# Designing a minibinder against a YbaB/EbfC family protein

The target is a YbaB/EbfC DNA-binding family protein from Planosporangium, possibly a single domain of it.

Target sequence: MQADLAEATACGASRSGRVRARTGPGGGVLGLHIEPAAMGLSPEELAAEVTEAISAAQHAYGVLADKIMAPVLGFRSTIGGPAVG

Starting binder sequence: SEEALDAWLGSLLIALAESWLEVRREERGEGEEDEEEEDEALFRVLLATIKGQFPDPETQRRLVRKARRYFRPAVPEARRRLA

Backbone model:
Amino acid sequence: MQADLAEATACGASRSGRVRARTGPGGGVLGLHIEPAAMGLSPEELAAEVTEAISAAQHAYGVLADKIMAPVLGFRSTIGGPAVG
Amino acid sequence: SEEALDAWLGSLLIALAESWLEVRREERGEGEEDEEEEDEALFRVLLATIKGQFPDPETQRRLVRKARRYFRPAVPEARRRLA
Repeated sequence: MQADLAEATACGASRSGRVRARTGPGGGVLGLHIEPAAMGLSPEELAAEVTEAISAAQHAYGVLADKIMAPVLGFRSTIGGPAVG
Repeated sequence: SEEALDAWLGSLLIALAESWLEVRREERGEGEEDEEEEDEALFRVLLATIKGQFPDPETQRRLVRKARRYFRPAVPEARRRLA
């Protein structure tokens, strides 16, 4: 059964692990989980943790999307230097 | 697009409000008289998150304006979902 990008989701966490996020296509936030330990943070500090978690999830989504699309597009045989960027 | 920004903001607002209010409820229990202070703190978190996600000042201003408009009705709804 072939994986579908429209149904794919990915998760990420802030560096401290106190905030986790789940995102789907287009980087949309599907859910958040805040640990009780994060409630001692200032609003700015908590927002930074939320931002970190969302960014990690969006990055993970991009990696997942690349893995889904790689067999369809045949990347490795025609393009040099993917390890360089 | 404005539709994509509205959708992004709506989903973030609900996800943030539900998770925040759930944790606050567990720490305080029932019978909260400082809901206004709690709502102000949540709003500050929302605004700071918008700034972290969108560095473009014009996009920030549009989203902040939308957030002010949507925040007040969304928080009572999130509290009802938790009840």

Every structure and every effect on binding described here comes from computational prediction, with no laboratory measurement behind it.

## 1. Binder position 16

Is the predicted effect of L to K at position 16 positive, negative, or null?

Result: Strongly negative, so the starting design stays. L16, in the binder's first helix, rests against L32 on a target strand. With lysine there, the binder has no reliable placement on the target. A likely reason is the cost of burying a charge where two hydrophobic side chains met.

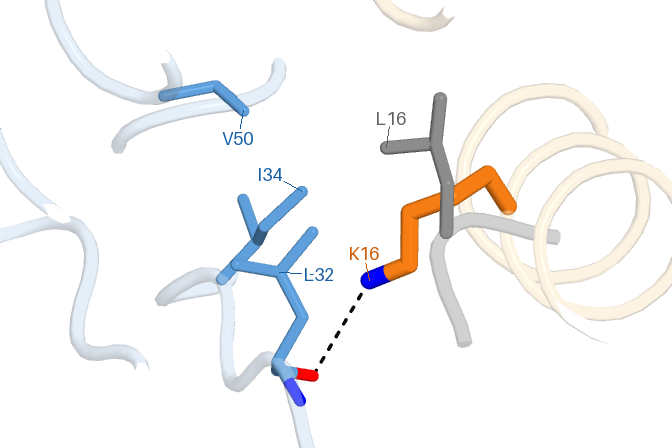
L to K at binder position 16 near target L32, I34 and V50, with the old side chain gray, the new one orange and target residues blue. Here and below, any dashes link polar atoms that lie close in one sampled model; the text follows the consensus of the predictions, so the two can differ.

## 2. Binder position 19

Is predicted binding lower or higher after S to A at position 19?

Result: Higher, and this becomes the best design so far. Serine and alanine at this first-helix position both touch target L32 and I34. Since the partners are unchanged, the gain may come from removing a hydroxyl from nonpolar surroundings while staying small. Alanine also favors helix formation.

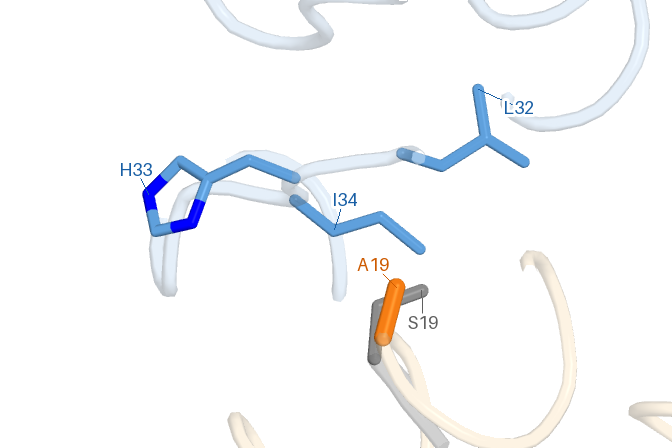
S to A at binder position 19, with target L32, H33 and I34.

## 3. Binder position 53

What does Q to L at position 53 do to predicted binding?

Result: It leaves binding about the same, and Q53 stays. In the binder's second helix, glutamine lies against target I54, while leucine reaches both T51 and I54. Binder W8 also gains a hydrogen bond to the backbone of target G27. Added contacts, then, need not bring an advantage.

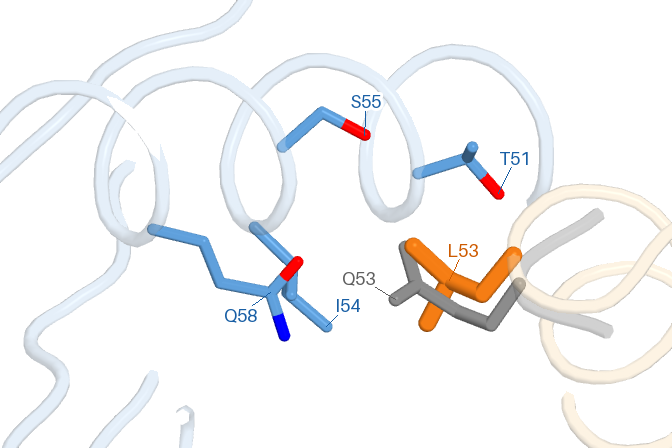
Q to L at binder position 53, with target T51, I54, S55 and Q58.

## 4. Binder positions 16 and 19

Together, do L to D at position 16 and A to V at position 19 have a positive, negative, or null predicted effect?

Result: Strongly negative, and neither is kept. L16 and A19 both meet target L32, and A19 also meets I34, but the variant cannot be positioned with confidence. Aspartate, like lysine earlier, brings charge to a hydrophobic patch, and branched valine may crowd it. This step cannot separate the two effects.

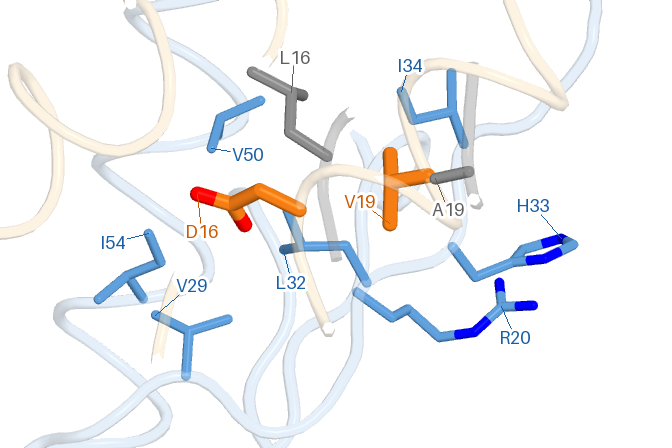
L to D at binder position 16 and A to V at position 19, overlaid on the earlier pose near target V29, L32 and I34.

## 5. Binder positions 15 and 44

Does predicted binding rise or fall with A to L at position 15 and R to F at position 44?

Result: It falls, so both are set aside. In the first helix, A15 sits against target G31 and L32. Leucine touches V29, L30 and G31 instead, and binder A19 loses L32, which suggests that extra bulk displaces the helix. In the second helix, phenylalanine keeps arginine's contact with target P43 and lies against E44, but has no positive charge to offer it. Either substitution could be responsible.

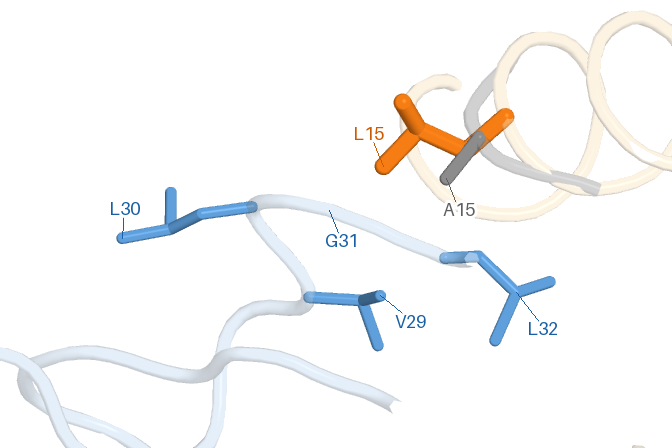
A to L at binder position 15, with target V29, L30, G31 and L32.

## 6. Binder position 19

How does A to I at position 19 affect predicted binding?

Result: It impairs binding severely, and A19 stays. Alanine fits against target L32 and I34, whereas isoleucine leaves no trustworthy bound arrangement. Both are nonpolar, so size and shape are the likely problem. Taken with the serine and valine variants, this suggests room for only a small side chain.

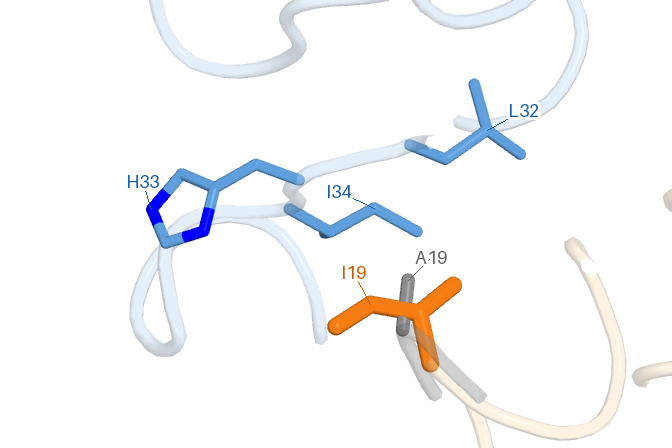
A to I at binder position 19, with target L32, H33 and I34.

## 7. Binder position 11

Is S to L at position 11 predicted to be positive, negative, or null for affinity?

Result: Negative, so serine is retained. S11, in the first helix, only grazes target V29 in the best design so far, while leucine presses against V29 and L30. More contact does not explain a loss. One possibility is that the hydroxyl matters: in the starting design it hydrogen-bonds to the V29 backbone, which a leucine side chain cannot do.

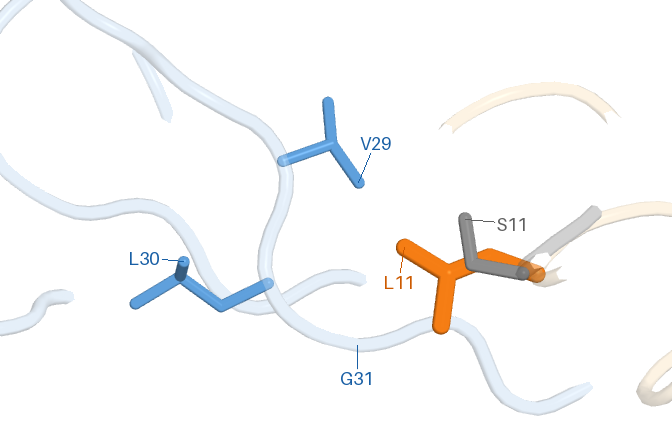
S to L at binder position 11 near target V29, L30 and G31, with the old binder overlaid on the new pose.

## 8. Binder positions 24 and 49

Is binding expected to be lower or higher after R to W at position 24 and T to F at position 49?

Result: Lower, and neither carries forward. Tryptophan in the first helix meets target M39, just as arginine does. In the second helix, T49 skims target A47, V50, T51 and I54, and phenylalanine leans more fully on the last three. Binder W8 and L12 gain contact with target V29, and W8 hydrogen-bonds to the G27 backbone, but binder V45 loses target A47. The rings may shift the fit, though the contacts single out neither.

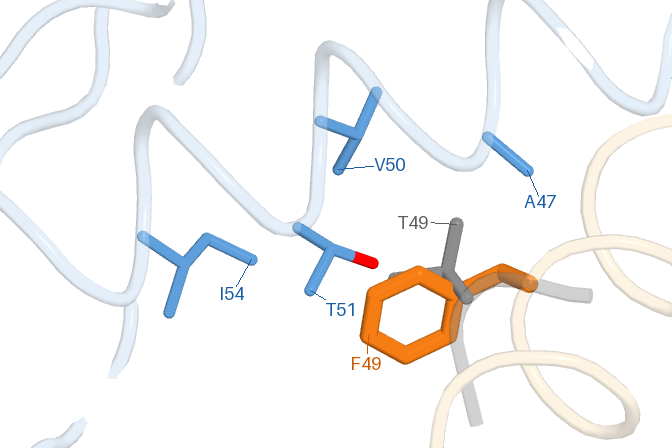
T to F at binder position 49, with target A47, V50, T51 and I54.

## 9. Binder position 12

What does L to F at position 12 do to the binder's predicted affinity?

Result: It enhances affinity, giving a new best design so far. From the first helix, L12 only brushes target V29, L32 and I54. Phenylalanine settles against these and V50, and binder W8 gains contact with V29. The ring appears to fill a hydrophobic space between the target's strand and helix that leucine leaves partly empty.

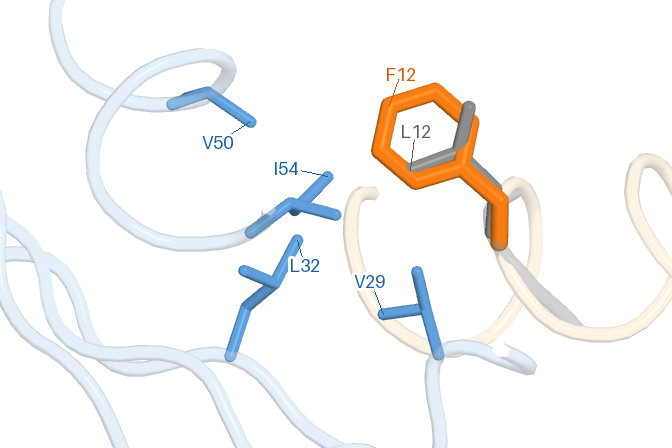
L to F at binder position 12, with target V29, L32, V50 and I54.

## 10. Binder positions 20 and 53

Is the combined predicted effect of W to Y at position 20 and Q to L at position 53 positive, negative, or null?

Result: Positive, and both join the best design so far. Tyrosine, in the first helix, keeps tryptophan's contacts with target M39 and L46. Q53, which here touches target I54 and hydrogen-bonds to the T51 backbone, gives way to a leucine nestled against both. Binder F12 loses target V50.

It is tempting to credit tyrosine, since leucine alone made little difference in step 3. But that design lacked F12, so the gain can only be assigned to the pair.

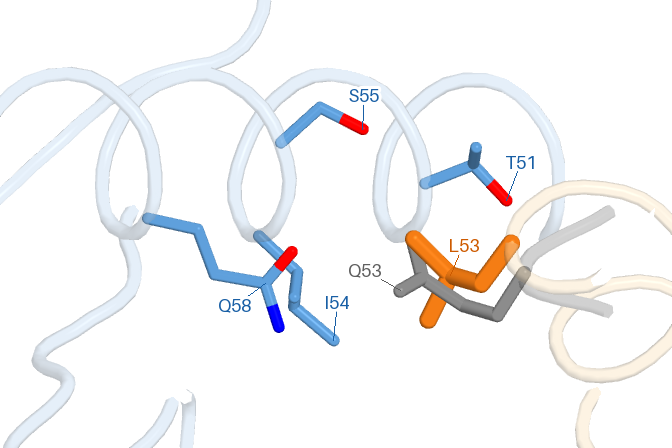
Q to L at binder position 53, with target T51, I54, S55 and Q58.

## 11. Binder position 27

Is predicted binding weaker or stronger after E to A at position 27?

Result: Much weaker, so E27 stays. This first-helix glutamate lies against target P36 and M39, and alanine reaches only M39. The longer side chain may help cover P36, but that small change in contact hardly explains so large a drop.

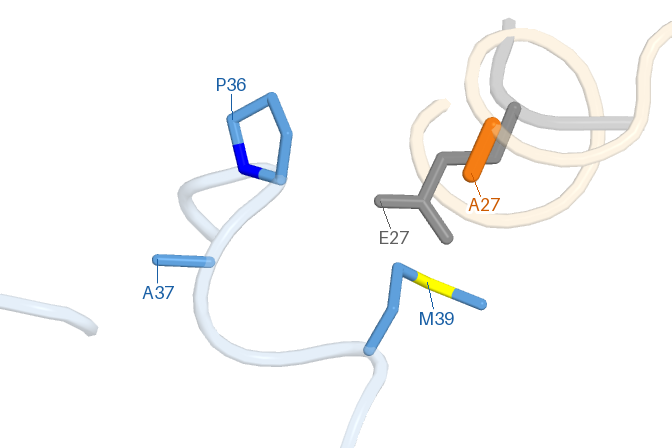
E to A at binder position 27, with target P36, A37 and M39.

## 12. Binder positions 23 and 24

What happens to predicted binding with V to A at position 23 and R to A at position 24?

Result: It is greatly impaired, and both are dropped. In the first helix, V23 fits against target I34, P36 and M39, and R24 against M39. The variant binds in a different pose, with A23 just grazing target T51 and A24 making no lasting contact. Trimming both may remove an anchor, but this step cannot say which matters.

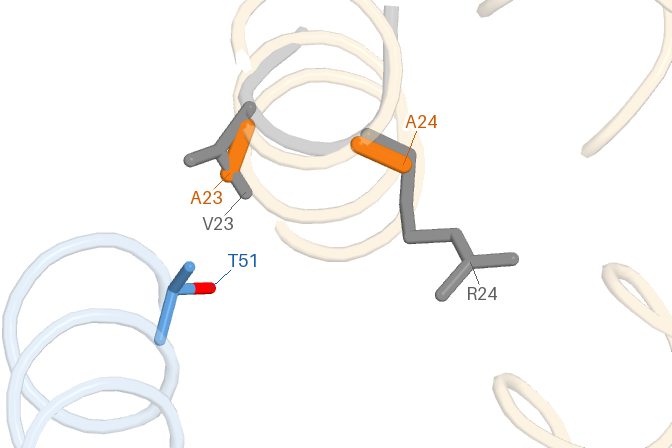
V to A at binder position 23 and R to A at position 24 near target T51, with the old binder overlaid on the new pose.

## 13. Binder positions 24 and 27

Do R to A at position 24 and E to A at position 27 add up to a positive, negative, or null predicted effect?

Result: Essentially null, and the best design so far stands. Binder A24 keeps only a faint touch on target M39, and A27 has no stable hold on P36 or M39. This is surprising after step 11, and the contacts do not resolve it. Perhaps losing E27 is costly only while the positive R24 remains nearby. Either way, its contact with P36 does not look indispensable.

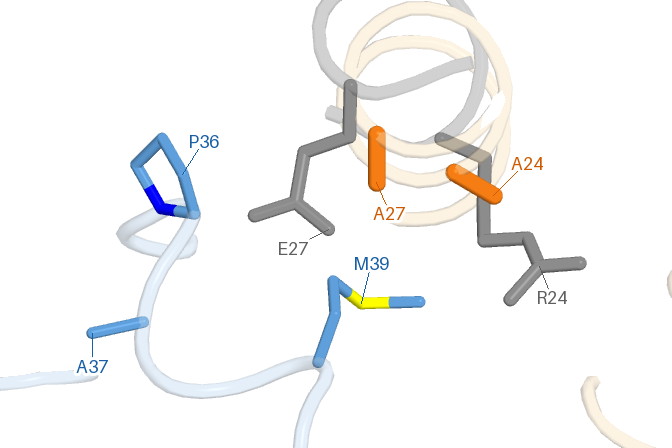
R to A at binder position 24 and E to A at position 27, with target P36, A37 and M39.

## 14. Binder position 23

Is predicted binding lower or higher after V to A at position 23 on its own?

Result: Far lower, so V23 stays. The pose changes again: valine's contacts with target I34, P36 and M39 vanish, and alanine only skims T51 and S55. This substitution is enough to produce the kind of loss seen in step 12. Valine's branched, nonpolar side chain probably holds the helix in register.

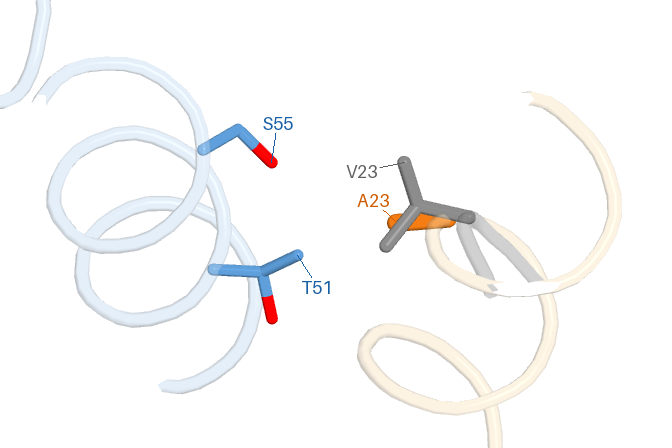
V to A at binder position 23 near target T51 and S55, with the old binder overlaid on the new pose.

## 15. Binder position 48

What does A to L at position 48 do to predicted binding?

Result: It leaves binding essentially unchanged and is not adopted. A48, in the second helix, lightly touches target A47 and T51, while leucine rests on E44 and A47. With a charged residue for a neighbor, this may be an edge where bulk fits but buries little useful surface.

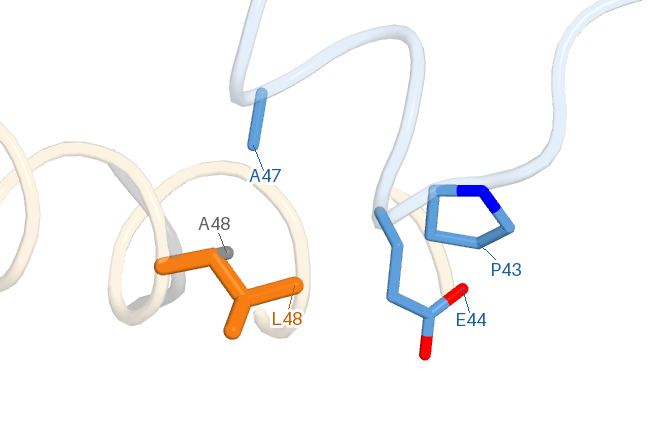
A to L at binder position 48, with target P43, E44 and A47.

## 16. Binder position 22

Is the predicted effect of E to R at position 22 positive, negative, or null?

Result: Strongly negative, so E22 is kept. Neither side chain at this first-helix position contacts the target consistently, yet the pose changes. Direct contacts offer no explanation. Reversing the charge might disturb the binder's own structure or its overall electrostatics.

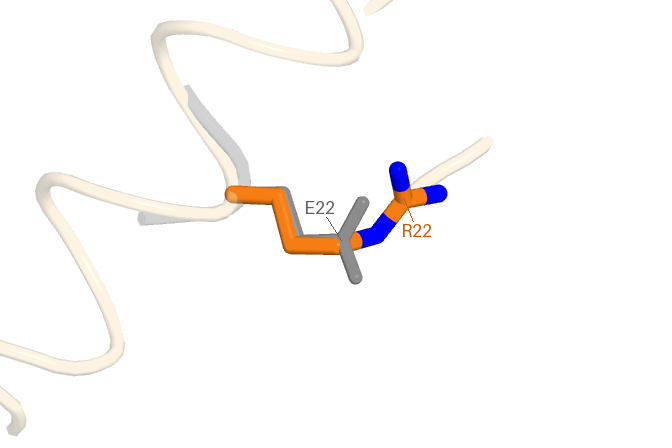
E to R at binder position 22, with the old binder overlaid on the new pose and no target residue near enough to draw.

## 17. Binder position 44

Does R to W at position 44 lower or raise predicted binding?

Result: It lowers binding, and arginine stays. Binder R44 lies against target P43 and forms a salt bridge with target E44. Tryptophan loses the bridge and makes only glancing contact with P43. A flexible, positive side chain seems to suit this spot better than a ring, which also fits the phenylalanine variant in step 5.

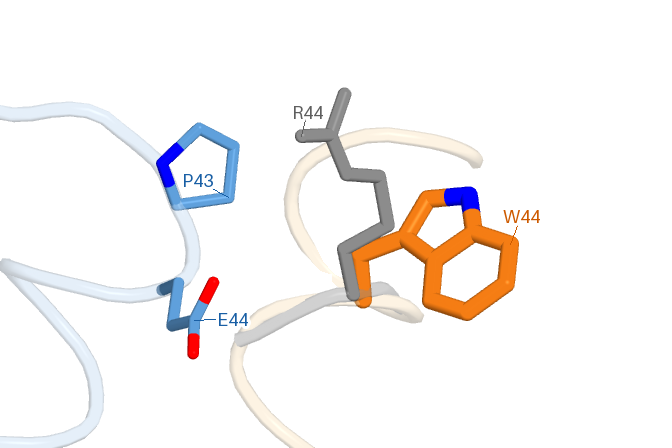
R to W at binder position 44, with target P43 and E44.

## 18. Binder positions 12 and 53

What do F to I at position 12 and L to K at position 53 do to predicted binding?

Result: They impair it severely, and neither is kept. Binder F12 spans target V29, L32 and I54, but isoleucine reaches only I54. Lysine trades L53's contacts with target T51 and I54 for a hydrogen bond to Q58. Binder W8 also loses its hold on target G27 and V29. The hydrophobic center probably loosens, though each substitution's share is unknown.

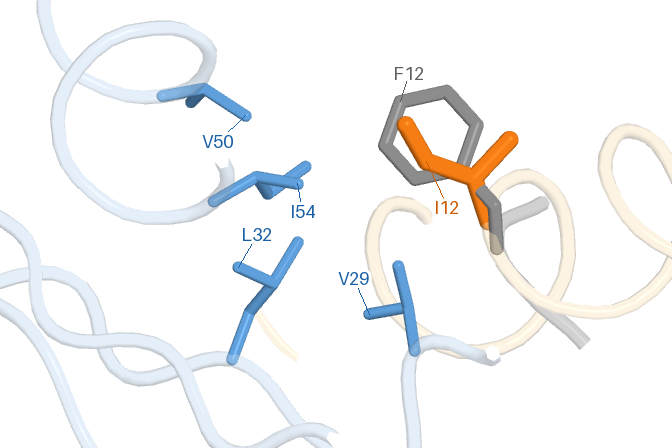
F to I at binder position 12, with target V29, L32, V50 and I54.

## What this target wants from a binder

The best design overall comes from step 10 and is predicted to bind far better than the start, with a confidently modelled interface. It carries L to F at position 12, S to A at position 19, W to Y at position 20 and Q to L at position 53.

Final binder sequence: SEEALDAWLGSFLIALAEAYLEVRREERGEGEEDEEEEDEALFRVLLATIKGLFPDPETQRRLVRKARRYFRPAVPEARRRLA

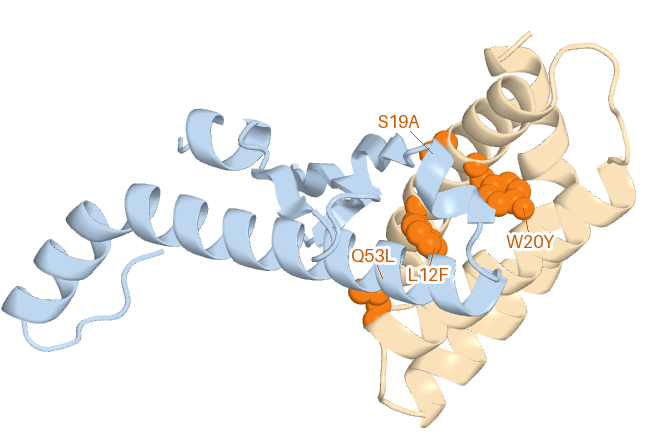
The final complex, with the target pale blue, the binder pale orange and side chains that differ from the start as orange spheres.

The predictions favor a first helix whose nonpolar side chains are sized to the target's V29, L32 and I34. On the binder, that means an aromatic ring at position 12, leucine at 16, alanine at 19 and valine at 23, which also reaches target P36 and M39. Binder A15 fits against target G31 and L32, while W8 and S11 hydrogen-bond to the target backbone at G27 and V29.

Against the target's helices, the favored design uses Y20 on target M39 and L46 and L53 on target T51 and I54, two substitutions supported only as a pair. Binder V45 and T49 add packing, and a positive side chain at 44 complements target E44.

The predictions argue against charge at binder position 16, bulk at 19, shrinking 23, leucine at 11 and rings at 44. They also warn against reversing the charge of E22 or removing E27 alone, for reasons the contacts leave open. Extra contact is no guarantee of improvement: the one enlargement that helps by itself, at position 12, appears to fill a hydrophobic gap.